How do you cover a greasy patch of protein while also accommodating the charges around it? The site on this target, a cyclase/dehydrase, poses that problem. A helical stretch presents leucine, methionine and small alanines among lysines and arginines, while nearby strands and loops add more nonpolar side chains.

Target sequence: MATIEHSEIIKASPERVFELLRRVEDFADYSDLIRSIDTLGNDRYRWHVRAVGMDWSFDVVVTEIQPPHVLAWESLEGVKNQGRYKLRAVPEGTEVELTLHYDIRNRLMEKAVNKAAKPLVGKVSRQILERVEARLHE

The binder is a helical miniprotein of 84 residues.

Starting sequence: GAAARRRRMRRIFRLMYKLMRRAENGEEDEDDEDDDVLDDEEEAAFNQDVDLPEFKMAAVIAAQAAEDNPKLKKTRRKLIRALQ

The two are predicted to dock like this:
Amino acid sequence: MATIEHSEIIKASPERVFELLRRVEDFADYSDLIRSIDTLGNDRYRWHVRAVGMDWSFDVVVTEIQPPHVLAWESLEGVKNQGRYKLRAVPEGTEVELTLHYDIRNRLMEKAVNKAAKPLVGKVSRQILERVEARLHE
Amino acid sequence: GAAARRRRMRRIFRLMYKLMRRAENGEEDEDDEDDDVLDDEEEAAFNQDVDLPEFKMAAVIAAQAAEDNPKLKKTRRKLIRALQ
């Protein structure tokens, strides 16, 4: 089992940040990797991403919604993975903590993914949260 | 067939592992035709119960993470081609 964490402070209240993050389909506006997100109903979403010059899709379900502090989700198929945003008020605004868990059985493959995924997740998460902040200050 | 599919997966695994070791060590790509050869540790890992989605996910992540590294351009391109 592997865990990746990324944290960023957004200069806005947890309620305002949560309102944007809760609109899962809008994540396509916050990342160059996300082409679109289809709403499938019942808190299920189909993400369409462009990675490595190809189009990929995967389905997730939102598993926890606790405004304004927690939004969590998990994969519906393939490699079991779970993600969670935790929002906390801080003097500068909101600390947004992303935690990703994934279960890769092959130990060499898990090691490989952990090393590659950390910088990639950090870059993508920073872009997402910067664009969320920008939208909040329009 | 099944044999051809397994050979493709083996190539993807080796390219992914090579990409990541070179990224970790700061090494540059080499023009190398032995992408089908696994060492003993790699062979054991590949022959363990490897789930195809896990395999594909790892390879895509490794290739995407290497997008901006000019030292890994050739290995990354080979991996992307194998994924297609």

All structures and binding effects here come from computation rather than measurement. Each design makes one substitution in the template, meaning the best binder so far.

## Design 1: Phe55→Leu

What Phe55→Leu does to predicted binding is strengthen it. On the binder's third helix, both side chains rest against target Met109. The partner is unchanged, so leucine may simply fit it more comfortably than a rigid ring does. Leu55 is carried forward.

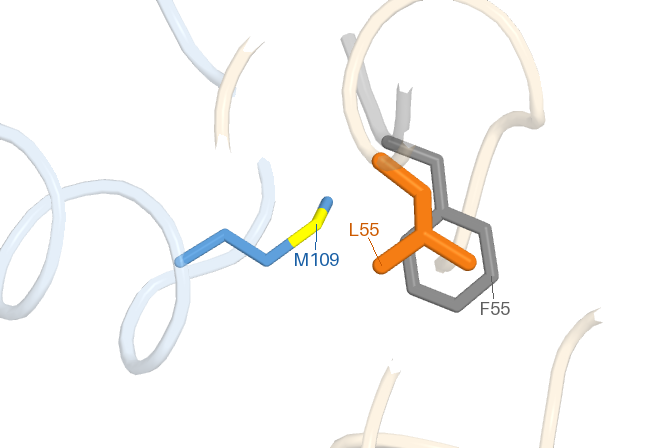
Phe55→Leu beside target Met109, with the old side chain gray, the new one orange and target residues blue. Only one of the repeated predictions is pictured each time, with dashes for its possible hydrogen bonds; the text counts only contacts that most of the models share.

## Design 2: Tyr17→Leu

With Tyr17→Leu, the template is predicted to be outperformed. This first-helix position touches target Leu108 before and after, and neighboring binder Met16 now reaches target Met109. Removing the bulky ring may let the helix settle against this nonpolar surface. Leu17 stays.

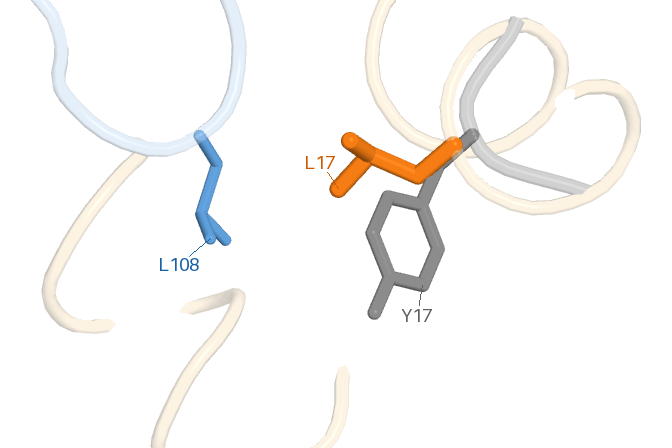
Tyr17→Leu beside target Leu108.

## Design 3: Val60→Ala

Relative to the template, Val60→Ala strengthens the modelled association. Valine on the third helix touches target Val52 and Trp56, whereas alanine keeps only Trp56. Packing also disappears between binder Glu24 and target Lys115, and between binder Met57 and target Ile104. These losses do not explain the improvement, though relief of crowding is possible. Ala60 joins the template.

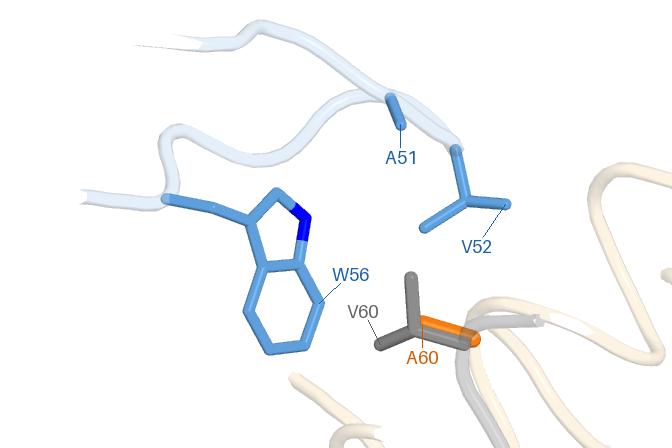
Val60→Ala with target Ala51, Val52 and Trp56.

## Design 4: Met16→Gln

The Met16→Gln variant is predicted to bind far less strongly than the template. Methionine on the first helix lies against target Met109 and Ala112. Glutamine instead hydrogen-bonds to target Asn106, the binder shifts, and binder Ala45 loses its backbone hydrogen bond to that asparagine. A polar amide is probably a poor replacement in this greasy spot, so Met16 stays.

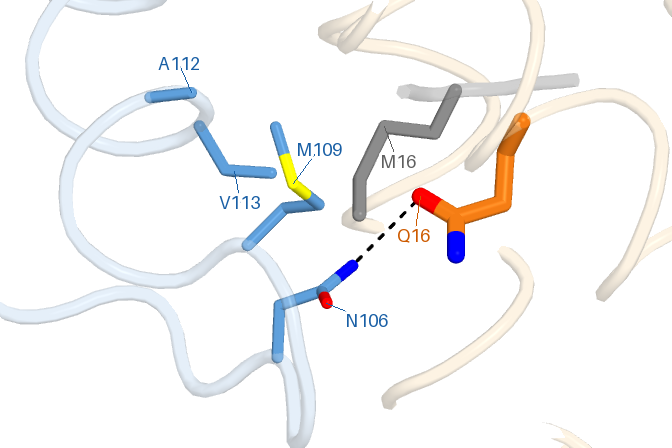
Met16→Gln with target Asn106, Met109, Ala112 and Val113.

## Design 5: Ala62→Val

Set against the template, Ala62→Val comes out better in predicted binding. Alanine on the third helix only grazes target Ala116, while valine nestles against both Ala112 and Ala116. These small target residues plausibly leave a hollow that the extra methyl groups fill. Among other adjustments, binder Glu41 gains a salt bridge to target Arg107. Val62 is kept.

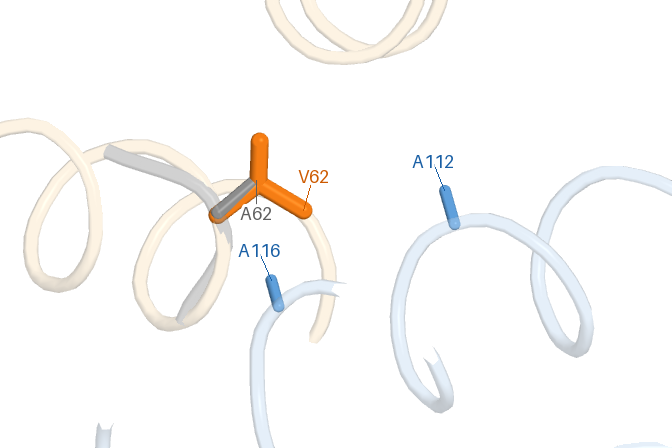
Ala62→Val with target Ala112 and Ala116.

## Design 6: Met20→Ala

Met20→Ala leaves predicted binding about where it is. The first-helix methionine spans target Ala112, Lys115 and Ala116, and alanine reaches only Ala112. Binder Lys56 meanwhile picks up target Trp56, and binder Met57 lets go of target Val79. The long side chain appears dispensable, but without a gain the template retains it.

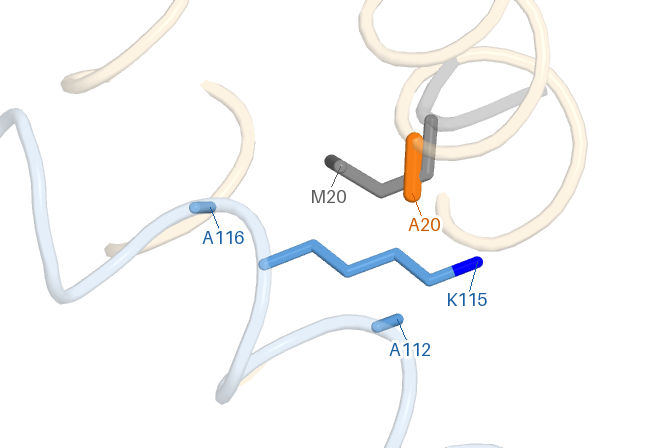
Met20→Ala with target Ala112, Lys115 and Ala116.

## Design 7: Met57→Leu

With Met57→Leu, the template is expected to be roughly matched. Either third-helix residue contacts target Val79, suggesting that one medium-sized hydrophobic side chain can stand in for another. A new salt bridge from binder Glu54 to target Arg105 brings no evident advantage. Met57 remains.

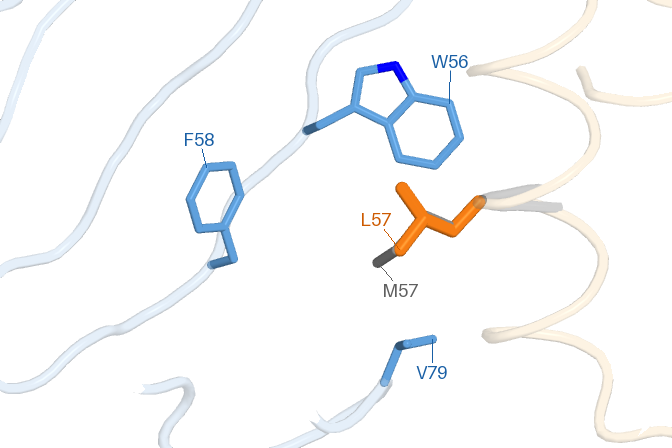
Met57→Leu with target Trp56, Phe58 and Val79.

## Design 8: Lys56→Met

Relative to the template, Lys56→Met hardly alters the computed association. Lysine on the third helix skims target Trp56, and methionine only brushes target Met54 and Trp56. Removing the charge probably achieves little because neither side chain is well buried. The substitution is set aside.

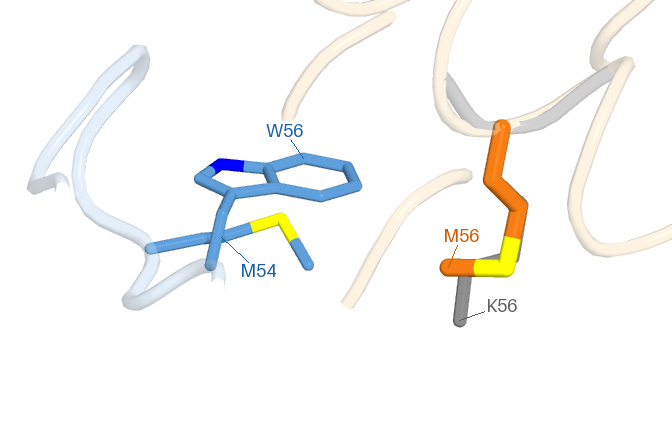
Lys56→Met with target Met54 and Trp56.

## Design 9: Gln64→Phe

The Gln64→Phe variant seems, as modelled, to bind about as strongly as the template. This third-helix glutamine touches target Ala51, Val52 and Leu120 and hydrogen-bonds to the Val52 backbone. Phenylalanine gives up that bond and exchanges Ala51 for target Leu33. Nonpolar burial may offset the lost polar interaction. Gln64 stays.

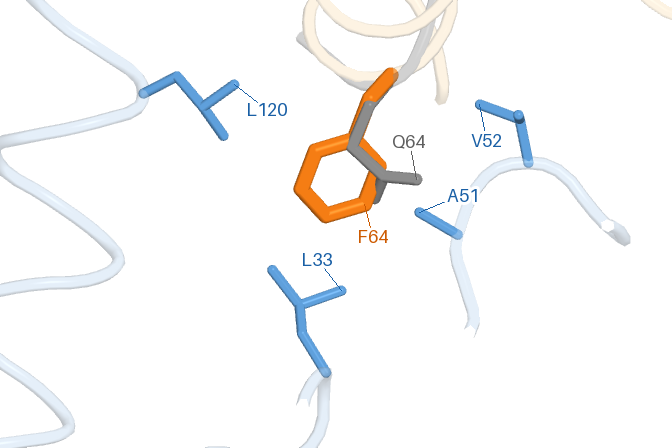
Gln64→Phe with target Leu33, Ala51, Val52 and Leu120.

## Design 10: Phe46→Asn

For Phe46→Asn against the template, the prediction is worse binding. Both residues, on the second helix, make only glancing contact with target Asn106, and binder Gln48 even gains a hydrogen bond to the backbone of target Arg107. The contacts do not explain the decline; perhaps the ring supports the binder's own fold. Phe46 is retained.

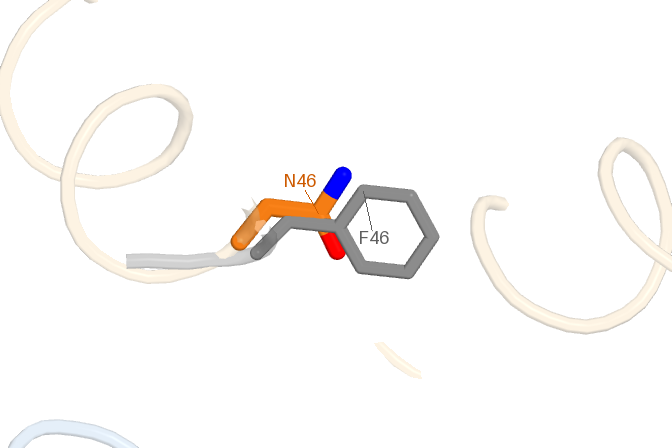
Phe46→Asn, with no target residue near enough to draw.

## Design 11: Phe13→Asp

What Phe13→Asp does to predicted binding is weaken it greatly. The first-helix ring covers target Leu108 and Met109, while aspartate finds no lasting partner. The salt bridge between binder Glu41 and target Arg107 also goes. The likely cost is losing hydrophobic cover while placing a charge beside nonpolar groups. Phe13 stays.

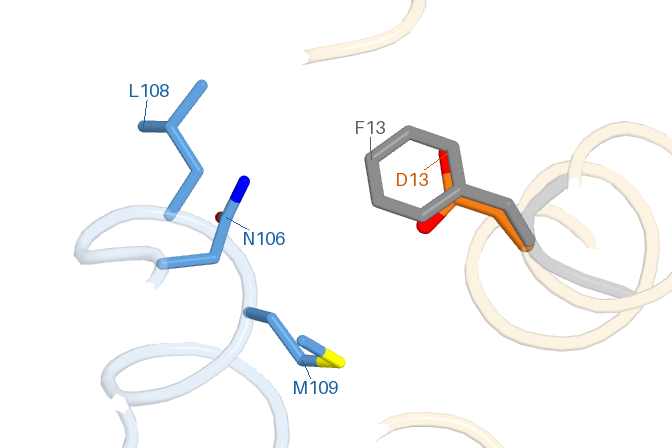
Phe13→Asp with target Asn106, Leu108 and Met109.

## Design 12: Ala65→Gln

If Ala65→Gln goes ahead, the result is predicted to match the template. Alanine, late in the third helix, touches target Ala116. Glutamine adds target Pro119 and Leu120, including a hydrogen bond to the Leu120 backbone. The cost of ordering a flexible side chain and stripping away its water may cancel those gains. Ala65 remains.

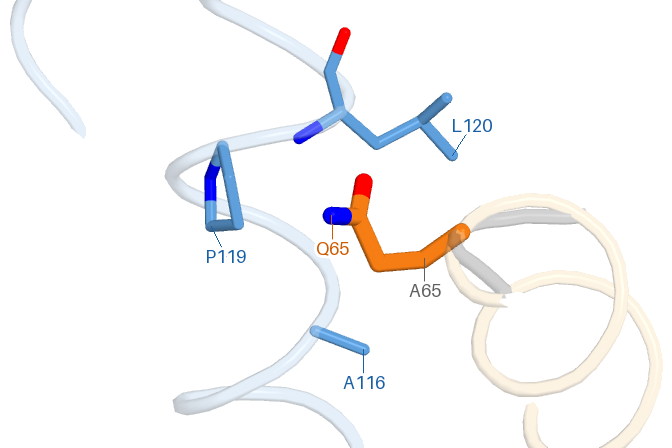
Ala65→Gln with target Ala116, Pro119 and Leu120.

## Design 13: Met57→Glu

Relative to the template, Met57→Glu severely weakens the predicted association. Methionine lies against target Val79, but the variant cannot be placed reliably on the target, so its contacts are unknown. Since leucine is tolerated, a charge in nonpolar surroundings is the probable difficulty. The template is unchanged.

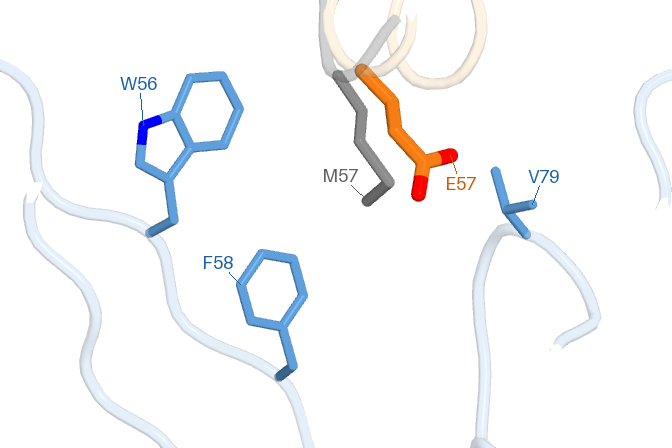
Met57→Glu laid onto the template's pose, with target Trp56, Phe58 and Val79.

## Design 14: Met20→Phe

The Met20→Phe variant is expected to bind about as well as the template. The ring keeps target Ala112 and Lys115 and trades Ala116 for target Lys111, while binder Glu24 loses its salt bridge to Lys115. With alanine also tolerated, this position seems indifferent to size. Met20 stays.

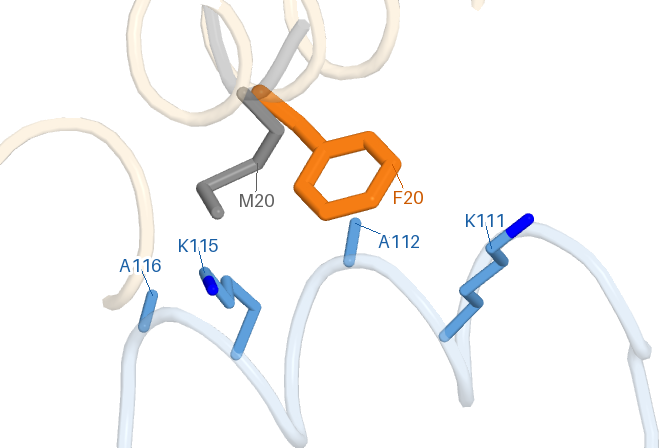
Met20→Phe with target Lys111, Ala112, Lys115 and Ala116.

## Design 15: Lys56→Arg

Lys56→Arg versus the template is a predicted tie. Arginine lies more fully against target Trp56 than lysine does, but like methionine it offers no clear benefit. The position probably contributes little, and Lys56 is kept.

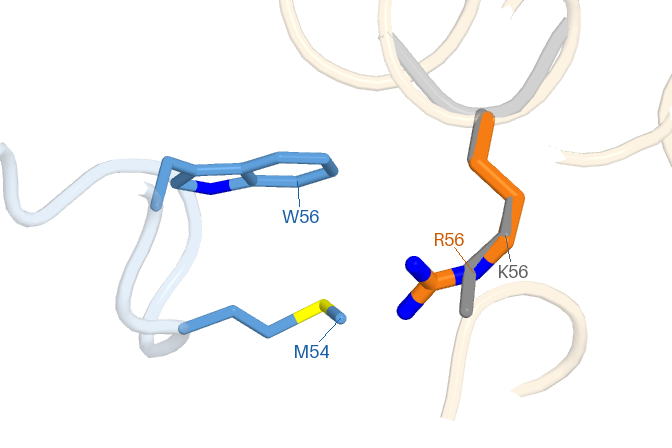
Lys56→Arg with target Met54 and Trp56.

## Design 16: Glu54→Trp

The computed effect of Glu54→Trp is to weaken binding. Glutamate, early in the third helix, rests against target Val79 and Met109. Tryptophan keeps Val79 but swaps Met109 for target Ile104, and binder Met57 loses its own contact with Val79. The large ring may disturb the local fit, or the negative charge may be missed near the target's basic residues. Glu54 remains.

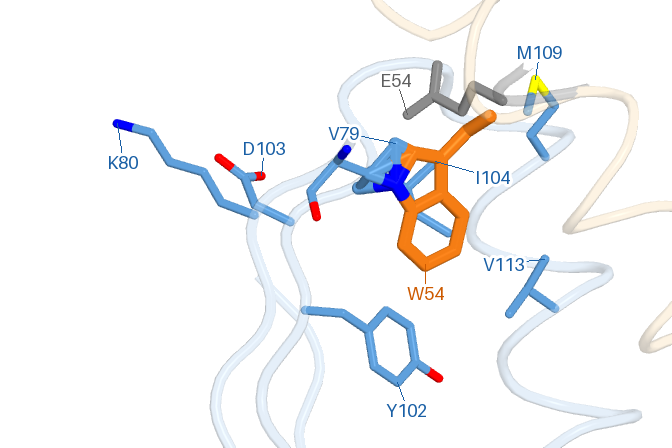
Glu54→Trp with nearby target residues, including Val79, Ile104 and Met109.

## Design 17: Met57→Arg

If Met57→Arg goes ahead, the template is predicted to be much the better binder. Arginine leaves target Val79 and scarcely reaches target Met54. The binder shifts, separating its Met16 from target Ala112 and its Leu17 from target Leu108. Both charges fare badly here, which points to a need for a nonpolar side chain. Met57 stays.

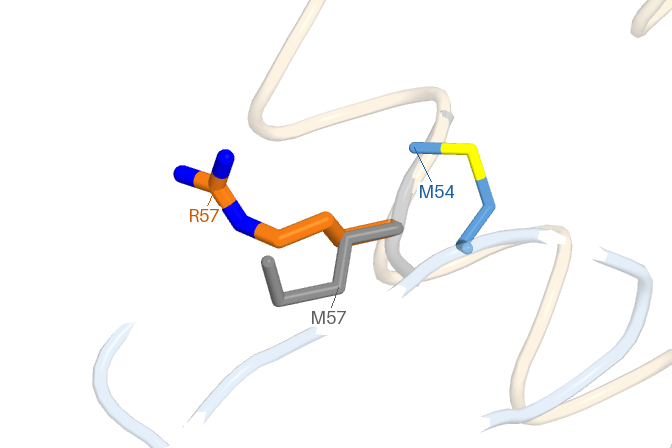
Met57→Arg near target Met54, with the template laid onto the new pose.

## What the predictions favor

The best design overall is design 5, carrying Tyr17→Leu/Phe55→Leu/Val60→Ala/Ala62→Val. It is predicted to bind far better than the start, with a confidently modelled interface.

Final sequence: GAAARRRRMRRIFRLMLKLMRRAENGEEDEDDEDDDVLDDEEEAAFNQDVDLPELKMAAAIVAQAAEDNPKLKKTRRKLIRALQ

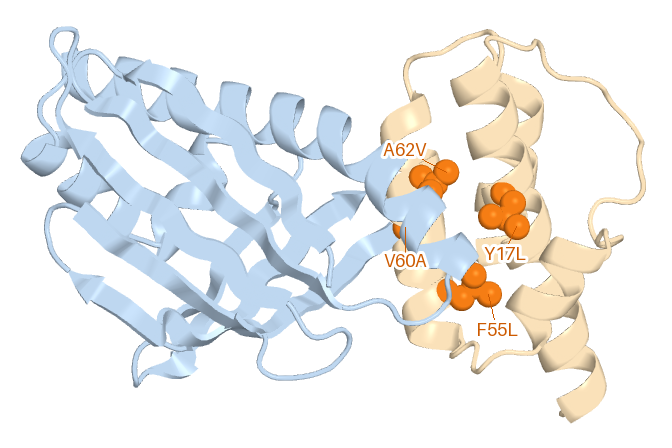
The final complex, with the target pale blue, the binder pale orange and side chains that differ from the start as orange spheres.

The predictions favor a closely fitted hydrophobic face. Binder Phe13, Met16, Leu17 and Leu55 gather around target Leu108 and Met109, with leucine preferred to the original aromatics at 17 and 55. Size should complement the surface opposite: valine at binder position 62 against the target's small Ala112 and Ala116, and alanine at 60 against its bulky Trp56. Binder position 57, facing target Val79, suits methionine or leucine.

Around that core, binder Glu24, Glu41 and Asp68 pair with target Lys115, Arg107 and Lys123, although no design tests those bridges directly. Binder positions 20, 56, 64 and 65 tolerate the substitutions tried, and added contacts there bring no predicted gain. The predictions argue against asparagine in place of binder Phe46 and tryptophan in place of binder Glu54, and most strongly against a charge at binder position 13 or 57 or a polar amide at 16.